# Fitting a minibinder to a TNT domain-containing protein

The site on this TNT domain-containing protein from Gammaproteobacteria poses a problem of mixed chemistry. It is built largely from loops, where prolines and other nonpolar residues lie among charges of both signs. A binder has to cover the oily parts while providing partners for the polar groups it takes away from water.

Target sequence: MGVDPRWVKSDGSPDWPTKANNGFDGGFDGPPRVAELQPGQTFDRYGGRFDEKGNFTDQGKFVAPKDVPFDQRALPDSSLKSPYQQYEVIKPIPEVNSGNAAPWFGKPGGGTQYQLPMSIDELLKEGFIKPIK

Starting minibinder, 83 residues: QPPDPDGDGGPETPVDRLRKAIFLAAHLRRGTSGDDARQLDRLVQEGRRALRSDADDAELERLARTLRRAIEALVASAERRQQ

In silico complex, binder last:
Amino acid sequence: MGVDPRWVKSDGSPDWPTKANNGFDGGFDGPPRVAELQPGQTFDRYGGRFDEKGNFTDQGKFVAPKDVPFDQRALPDSSLKSPYQQYEVIKPIPEVNSGNAAPWFGKPGGGTQYQLPMSIDELLKEGFIKPIK
Amino acid sequence: QPPDPDGDGGPETPVDRLRKAIFLAAHLRRGTSGDDARQLDRLVQEGRRALRSDADDAELERLARTLRRAIEALVASAERRQQ
Repeated sequence: MGVDPRWVKSDGSPDWPTKANNGFDGGFDGPPRVAELQPGQTFDRYGGRFDEKGNFTDQGKFVAPKDVPFDQRALPDSSLKSPYQQYEVIKPIPEVNSGNAAPWFGKPGGGTQYQLPMSIDELLKEGFIKPIK
Repeated sequence: QPPDPDGDGGPETPVDRLRKAIFLAAHLRRGTSGDDARQLDRLVQEGRRALRSDADDAELERLARTLRRAIEALVASAERRQQ
């Protein structure tokens, strides 16, 4: 999977799906619905970084149910080089935008994705989620 | 999926702030009753409509501030009752 110029902006960064180029922000395939995640539900994410001290940080807000195959997430292959983390919901999380990933980056998409109301770091700090892998 | 794989280095936007305020209000709503609950419900609904209608940044910021003030007042009131 090489980098197709169609998916890259002039500054070399990925041309992520937005309202301007996809019709819906967050890479959703259509308008998302508001949902609530319940305790015991799990999700994961390719993202975040380890700082110089080895502490994990992640200000991202987009996740998918743990069993969604990578190509259904419509992420660029470079995401496989990002840290991968799984989380379990501890307290109910209202105000989640839920929908399907639009086809993008040459991937079919179609997998469920969630846009969280706060970042991973904030949800961890406030006890709404815990890491599980 | 979604943009921002590098975490997230950009500042919060007015949309981000309003969505967070609505989330916190919805969370607090579960333990809120009476006039306070009605106020939270009205403010949350107004915030959701503004997001659906692509309201401008000034309106989003105004709604986020109003919600945060209402949340802060409820938290302060609850803490006084814990005496």

All structures and binding effects here come from computer modelling, and none is measured. Each design is compared with its parent, the best design up to that point. Residues belong to the binder unless marked as the target's.

## The face of helix 1

Problem: What does F23Y, which adds a hydroxyl to a ring in helix 1, do to the starting design?

Solution: It is expected to reduce affinity greatly. F23 lies against a nonpolar patch that includes target I93, P94, P117, M118 and F128. With tyrosine, the model finds no reliable arrangement of the complex. The hydroxyl may be too bulky or too polar for this patch.

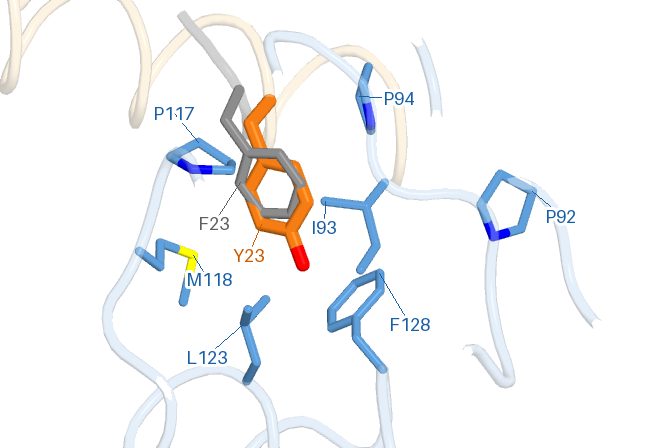
F23Y near target I93, P94, P117, M118 and F128, with the old side chain gray, the new one orange and the target's residues blue. Only one of the repeated predictions is pictured each time, with dashes for its possible hydrogen bonds; the description keeps to bonds found in a majority of the models.

Problem: How does K20M fare, replacing a charge in helix 1 with a neutral chain of similar length?

Solution: The calculation strongly disfavors it. K20 rests against target M118 and forms a salt bridge with target E122. Methionine could supply the packing but not the charge, so the ion pair probably matters, although this complex is too uncertain to inspect.

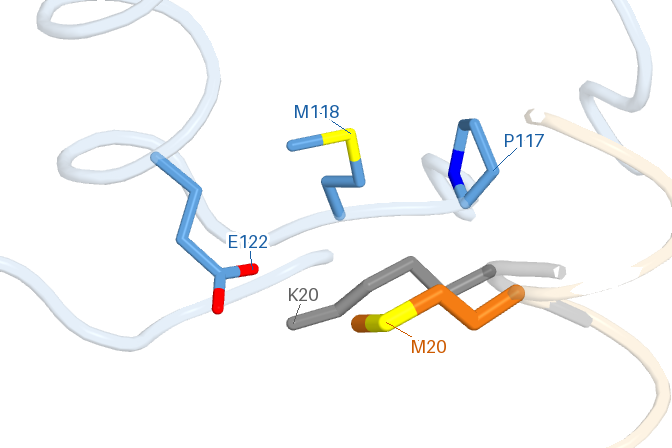
K20M beside target P117, M118 and E122.

## The N-terminal loop and the helices

Problem: D8E+R48Q lengthens an acid in the N-terminal loop and removes a charge from helix 2. What follows?

Solution: Predicted affinity is about the same, and the parent stays. D8 pairs with target R45 and hydrogen-bonds to the backbone of target G60, but also sits near the like charge of target D58. E8 leaves all this and only grazes target R49. Q48 replaces the salt bridge to target E95 with a hydrogen bond. Both original bridges seem dispensable in this combination.

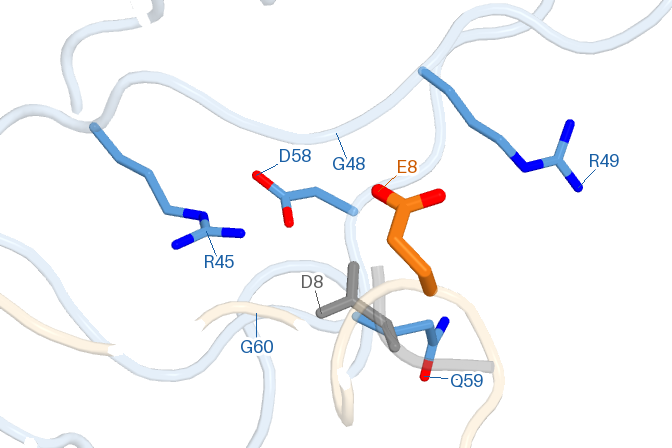
D8E near target R45, R49, D58 and G60.

Problem: What happens with D8A+K20V, which puts small nonpolar residues in the loop and helix 1?

Solution: This is a much poorer predicted binder. A8 has no lasting contact, and V20 gives up target M118 and E122 to brush target P117. The bridge from D16 to target K61 also disappears. The result agrees with K20M, though D8A may share responsibility.

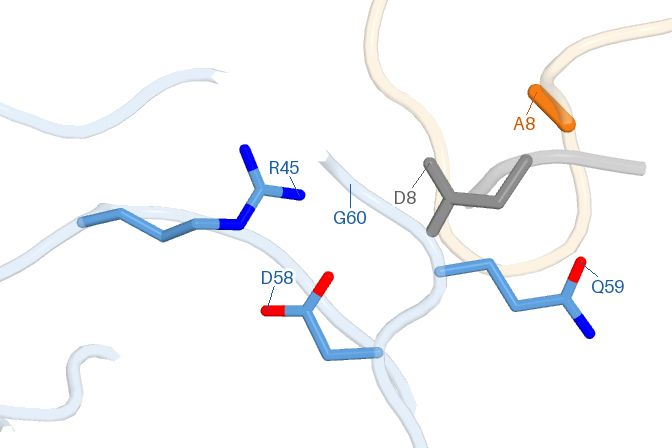
D8A near target R45, D58, Q59 and G60.

Problem: What is the effect of removing a loop side chain with D4G?

Solution: The change is expected to enhance affinity, and this design becomes the parent. D4 makes a backbone hydrogen bond to target R45, whereas G4 merely skims target W16. Elsewhere, E12 gains a salt bridge with target K61 and F23 loses contact with target E95. Glycine's flexibility may let the loop settle more comfortably.

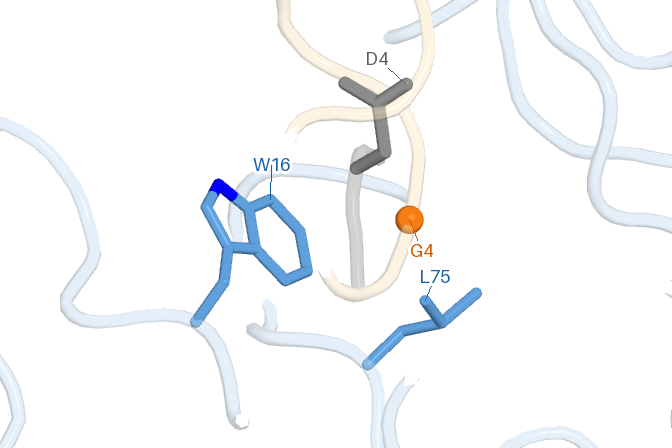
D4G near target W16 and L75.

Problem: How does the new parent respond to P3N+G47L, in the loop and helix 2?

Solution: It is predicted to bind far more weakly. Both P3 and N3 just brush target W16, and neither residue at position 47 keeps hold of the target. R30 loses its packing against target P92, but the contacts do not explain so large a drop.

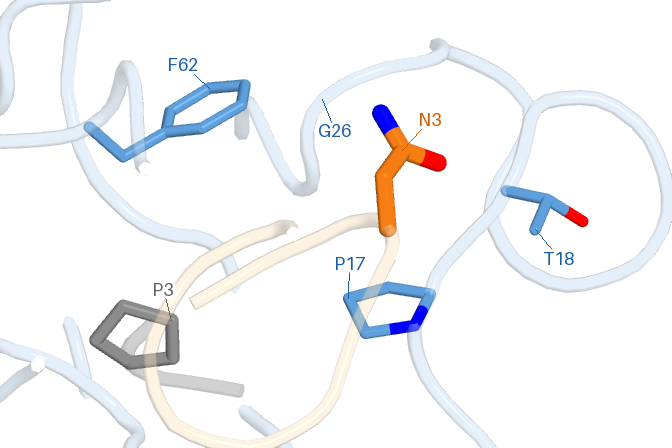
P3N near target P17, T18, G26 and F62.

## Helix 1 and its neighbors

Problem: What if the loop change is paired with removal of a helix 1 ring, in P3N+F23A?

Solution: The calculation shows no real preference, so the parent is kept. N3 still grazes target W16. Of the patch that F23 covers, A23 reaches only target P117. However, L24 now meets target M118 and H27 meets target K91, which may make up for the loss.

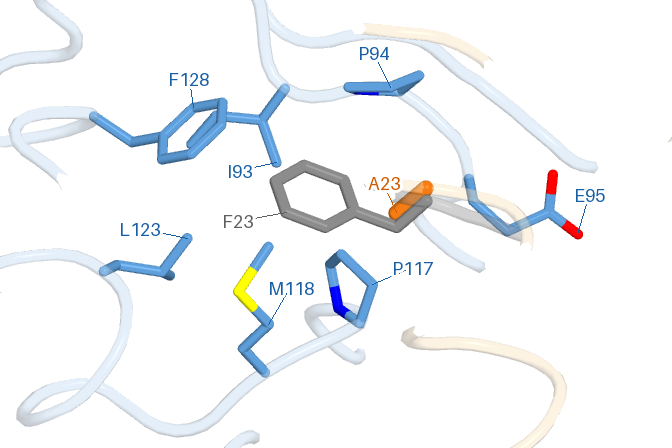
F23A facing target I93, P94, P117, M118 and F128.

Problem: And what does F23A do alone?

Solution: Expected affinity again hardly moves, and the parent stands. The binder shifts, with A23 on target P117, the same new contacts from L24 and H27, and D6 against target F62. The interface can apparently rearrange around a smaller residue here, though it copes badly with tyrosine. P3N makes little difference in this background.

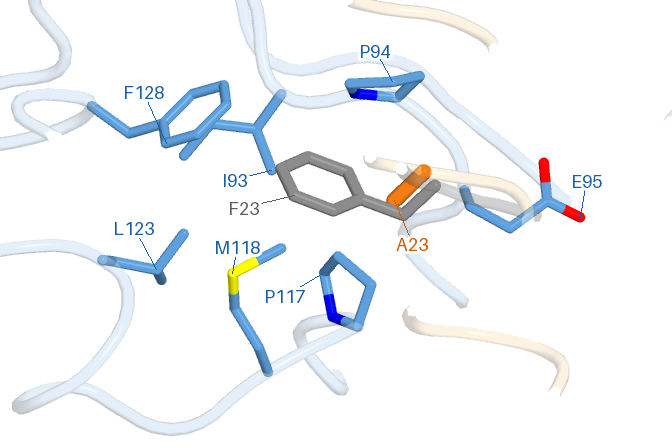
F23A with target P94, P117, M118 and F128 among the surrounding residues.

Problem: R19E reverses a charge in helix 1. How does the model respond?

Solution: A large reduction in affinity is expected. R19 hydrogen-bonds to the backbone of target E95, Q115 and L116, and packs against target Q115. E19 only brushes target N97, Q115 and P117. Arginine can donate hydrogen bonds to backbone carbonyls while the shorter, negative glutamate cannot, which likely accounts for the loss.

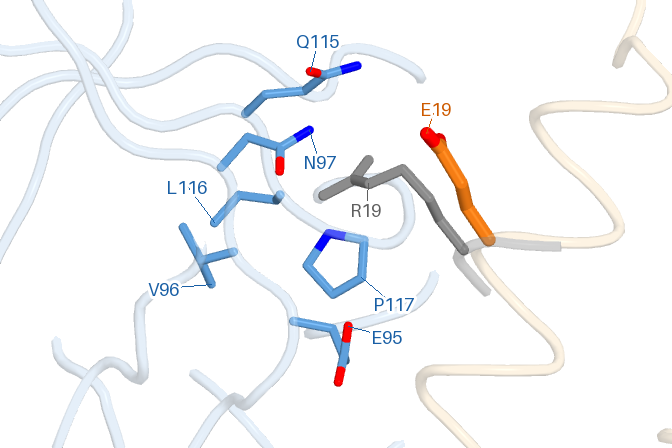
R19E near target E95, N97, Q115, L116 and P117.

Problem: What comes of neutralizing a loop acid and a helix 2 base with D6N+R48V?

Solution: The pair is disfavored by the calculation. D6 has no persistent contact, and N6 picks up only glancing ones, including target W16, R45 and F62. V48 loses the bridge to target E95 and, unlike the earlier glutamine, offers no hydrogen bond in its place. That may be the cost, but the changes are not separated.

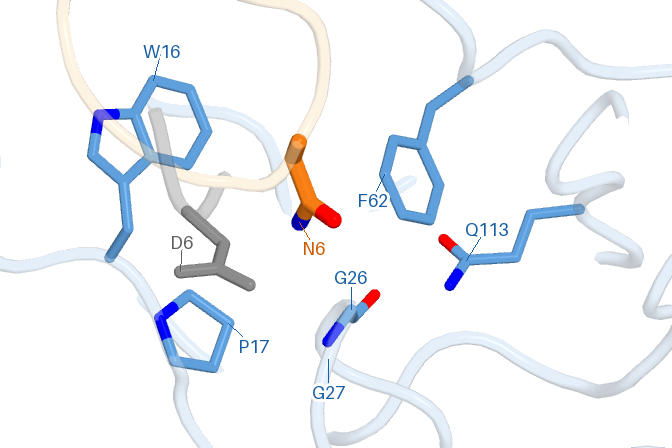
D6N near target W16, P17, F62 and Q113.

Problem: How does G4V+R30L fare, with branched nonpolar residues in the loop and helix 1?

Solution: Binding is predicted to be much weaker. V4 loses glycine's light touch on target W16, and L30 loses both the bridge to target E36 and the packing on target P92. The binder moves, and R19 no longer bonds to the backbone of target E95 or Q115. A stiffer loop, the missing charge or both could be responsible.

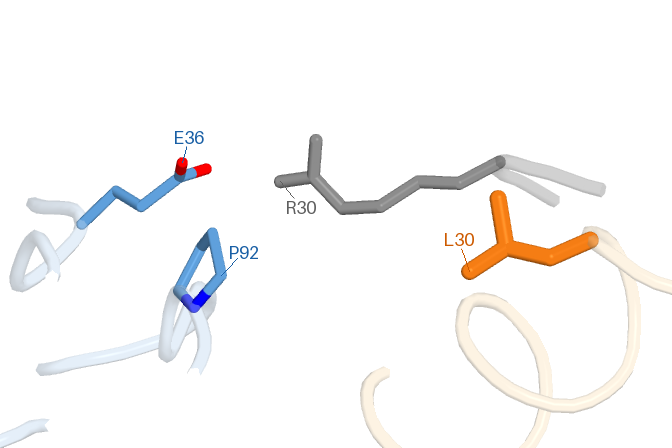
R30L beside target E36 and P92.

Problem: Early in helix 1, D16T exchanges an acid for a neutral polar residue. What is the result?

Solution: The design is a far poorer predicted binder. D16 forms a salt bridge with target K61, which T16 scarcely reaches. R19 also loses its hydrogen bond and packing with target Q115, suggesting that the aspartate helps position the arginine.

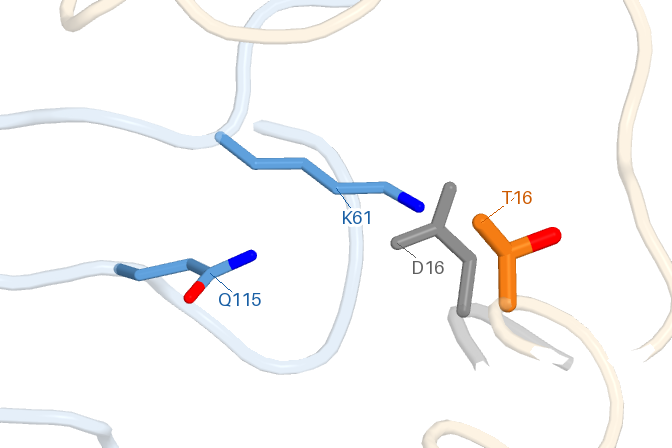
D16T near target K61 and Q115.

Problem: Farther along helix 1, how does H27Q compare with the parent?

Solution: It is strongly disfavored by the calculation. Glutamine still touches target F128, as histidine does, but A26 leaves target P94 and R30 loses its bridge to target E36. A flexible polar amide may support this stretch of helix against the aromatic ring less well.

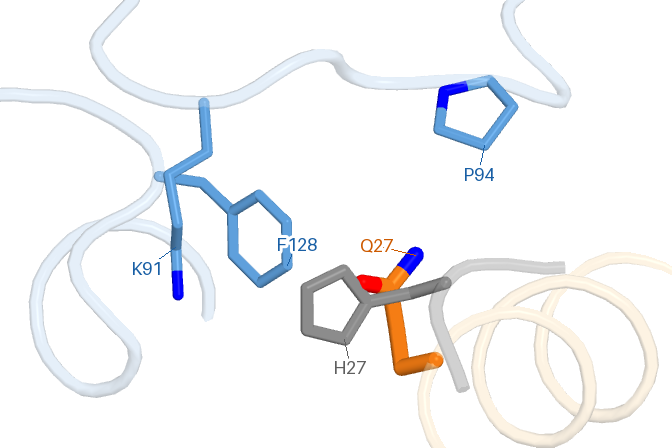
H27Q near target K91, P94 and F128.

Problem: What about P3N+H27I, which combines the loop asparagine with a branched hydrocarbon in helix 1?

Solution: This design is predicted to bind more tightly and becomes the parent. N3 only skims target W16, as proline does. I27 keeps target F128 and adds target P94, while the contacts of E12 with target K61 and R30 with target P92 lapse. Better nonpolar packing is a plausible cause, but H27I is never tested alone.

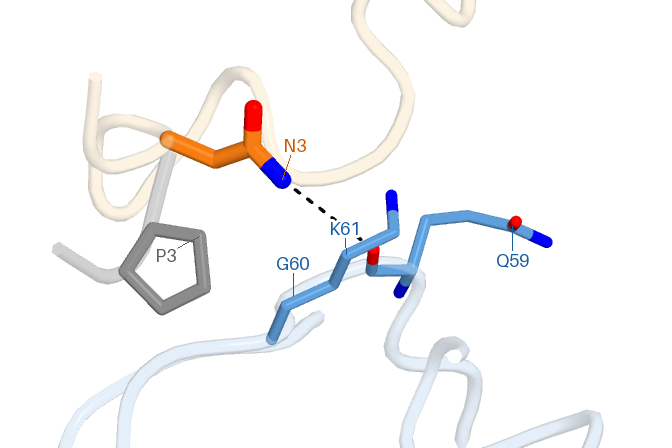
P3N with target Q59, G60 and K61.

## Around the nonpolar patches

Problem: On this parent, what does P2S+F23Y do by adding hydroxyls to the loop and helix 1?

Solution: Expected affinity falls sharply. S2 keeps proline's contact with target F62. Y23 stays on target P94, P117 and M118 but loses target I93 and F128. This fits the earlier hint that tyrosine suits the patch poorly, though P2S may contribute.

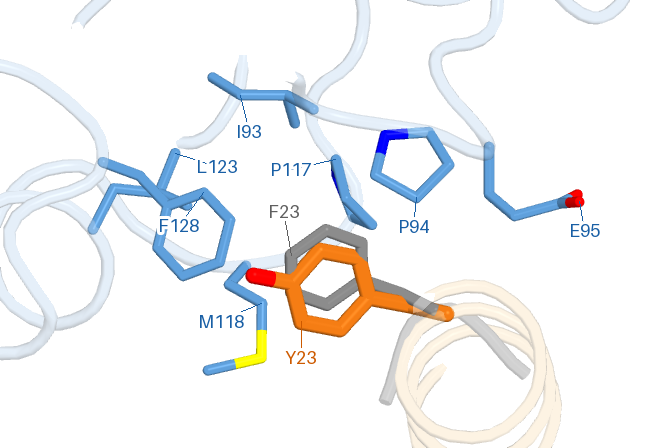
F23Y facing target I93, P94, P117, M118 and F128.

Problem: D6Y+A26L enlarges side chains in the loop and helix 1. How does it compare?

Solution: Predicted binding is essentially unchanged, and neither change is kept. Y6 packs against target F62, where D6 has no regular partner, and L26 rests on target P94 just as alanine does. There seems to be room for both, but extra contact need not improve a design.

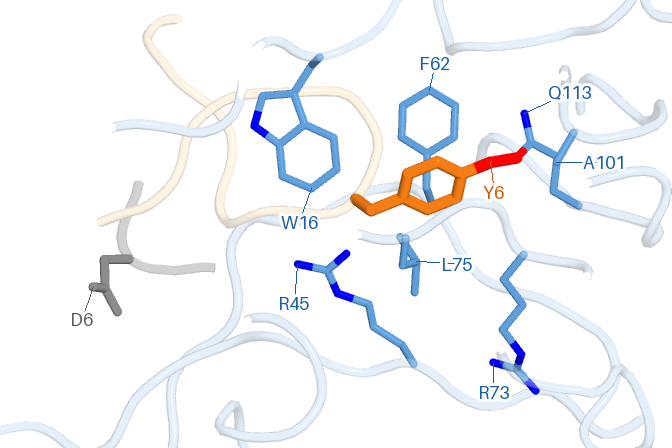
D6Y near target W16, R45 and F62.

Problem: What does P14A do at the start of helix 1?

Solution: The calculation rates it about level with the parent, which stays. Neither proline nor alanine makes sustained contact with the target. The binder shifts somewhat, apparently at little cost.

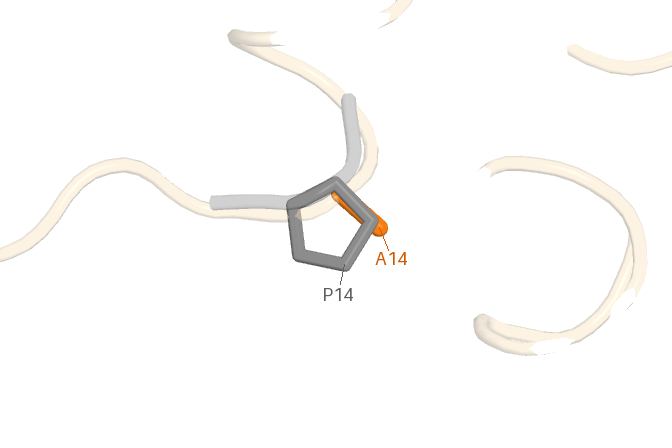
P14A, with no target residue close enough to be drawn.

## The resulting complex

The best design carries P3N+D4G+H27I. It is a much better predicted binder than the start, and its interface is modelled with confidence.

Final sequence: QPNGPDGDGGPETPVDRLRKAIFLAAILRRGTSGDDARQLDRLVQEGRRALRSDADDAELERLARTLRRAIEALVASAERRQQ

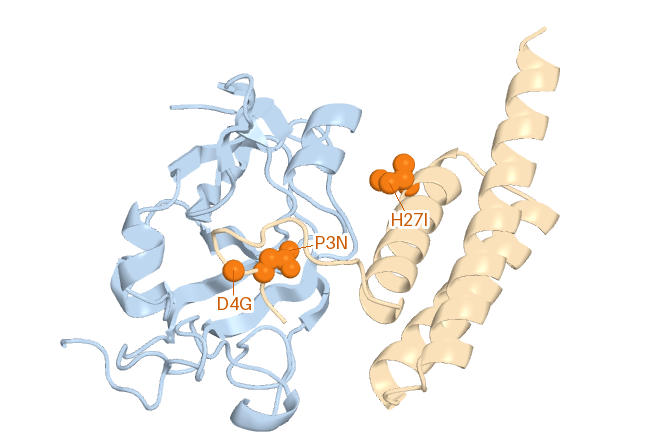
The whole final complex, with the target pale blue, the binder pale orange and side chains that differ from the start as orange spheres.

## What the predictions favor

Helix 1 carries most of the interface. The predictions favor arginine at position 19 to bond with the backbone of target E95, Q115 and L116, and lysine at 20 to cover target M118 and pair with target E122. They also favor aspartate at 16, although its bridge to target K61 is not evident in the final model.

The patch around target P94, P117 and F128 suits nonpolar partners: phenylalanine or alanine at 23, and isoleucine at 27, which is favored together with N3. In the loop, glycine is preferred to aspartate at 4. With less certainty, the predictions support keeping R30 opposite target E36 and a hydrogen-bond donor at 48 opposite target E95.

The changes to avoid are tyrosine at 23, glutamine at 27, an acid at 19, and neutral replacements like those tried at 16 and 20.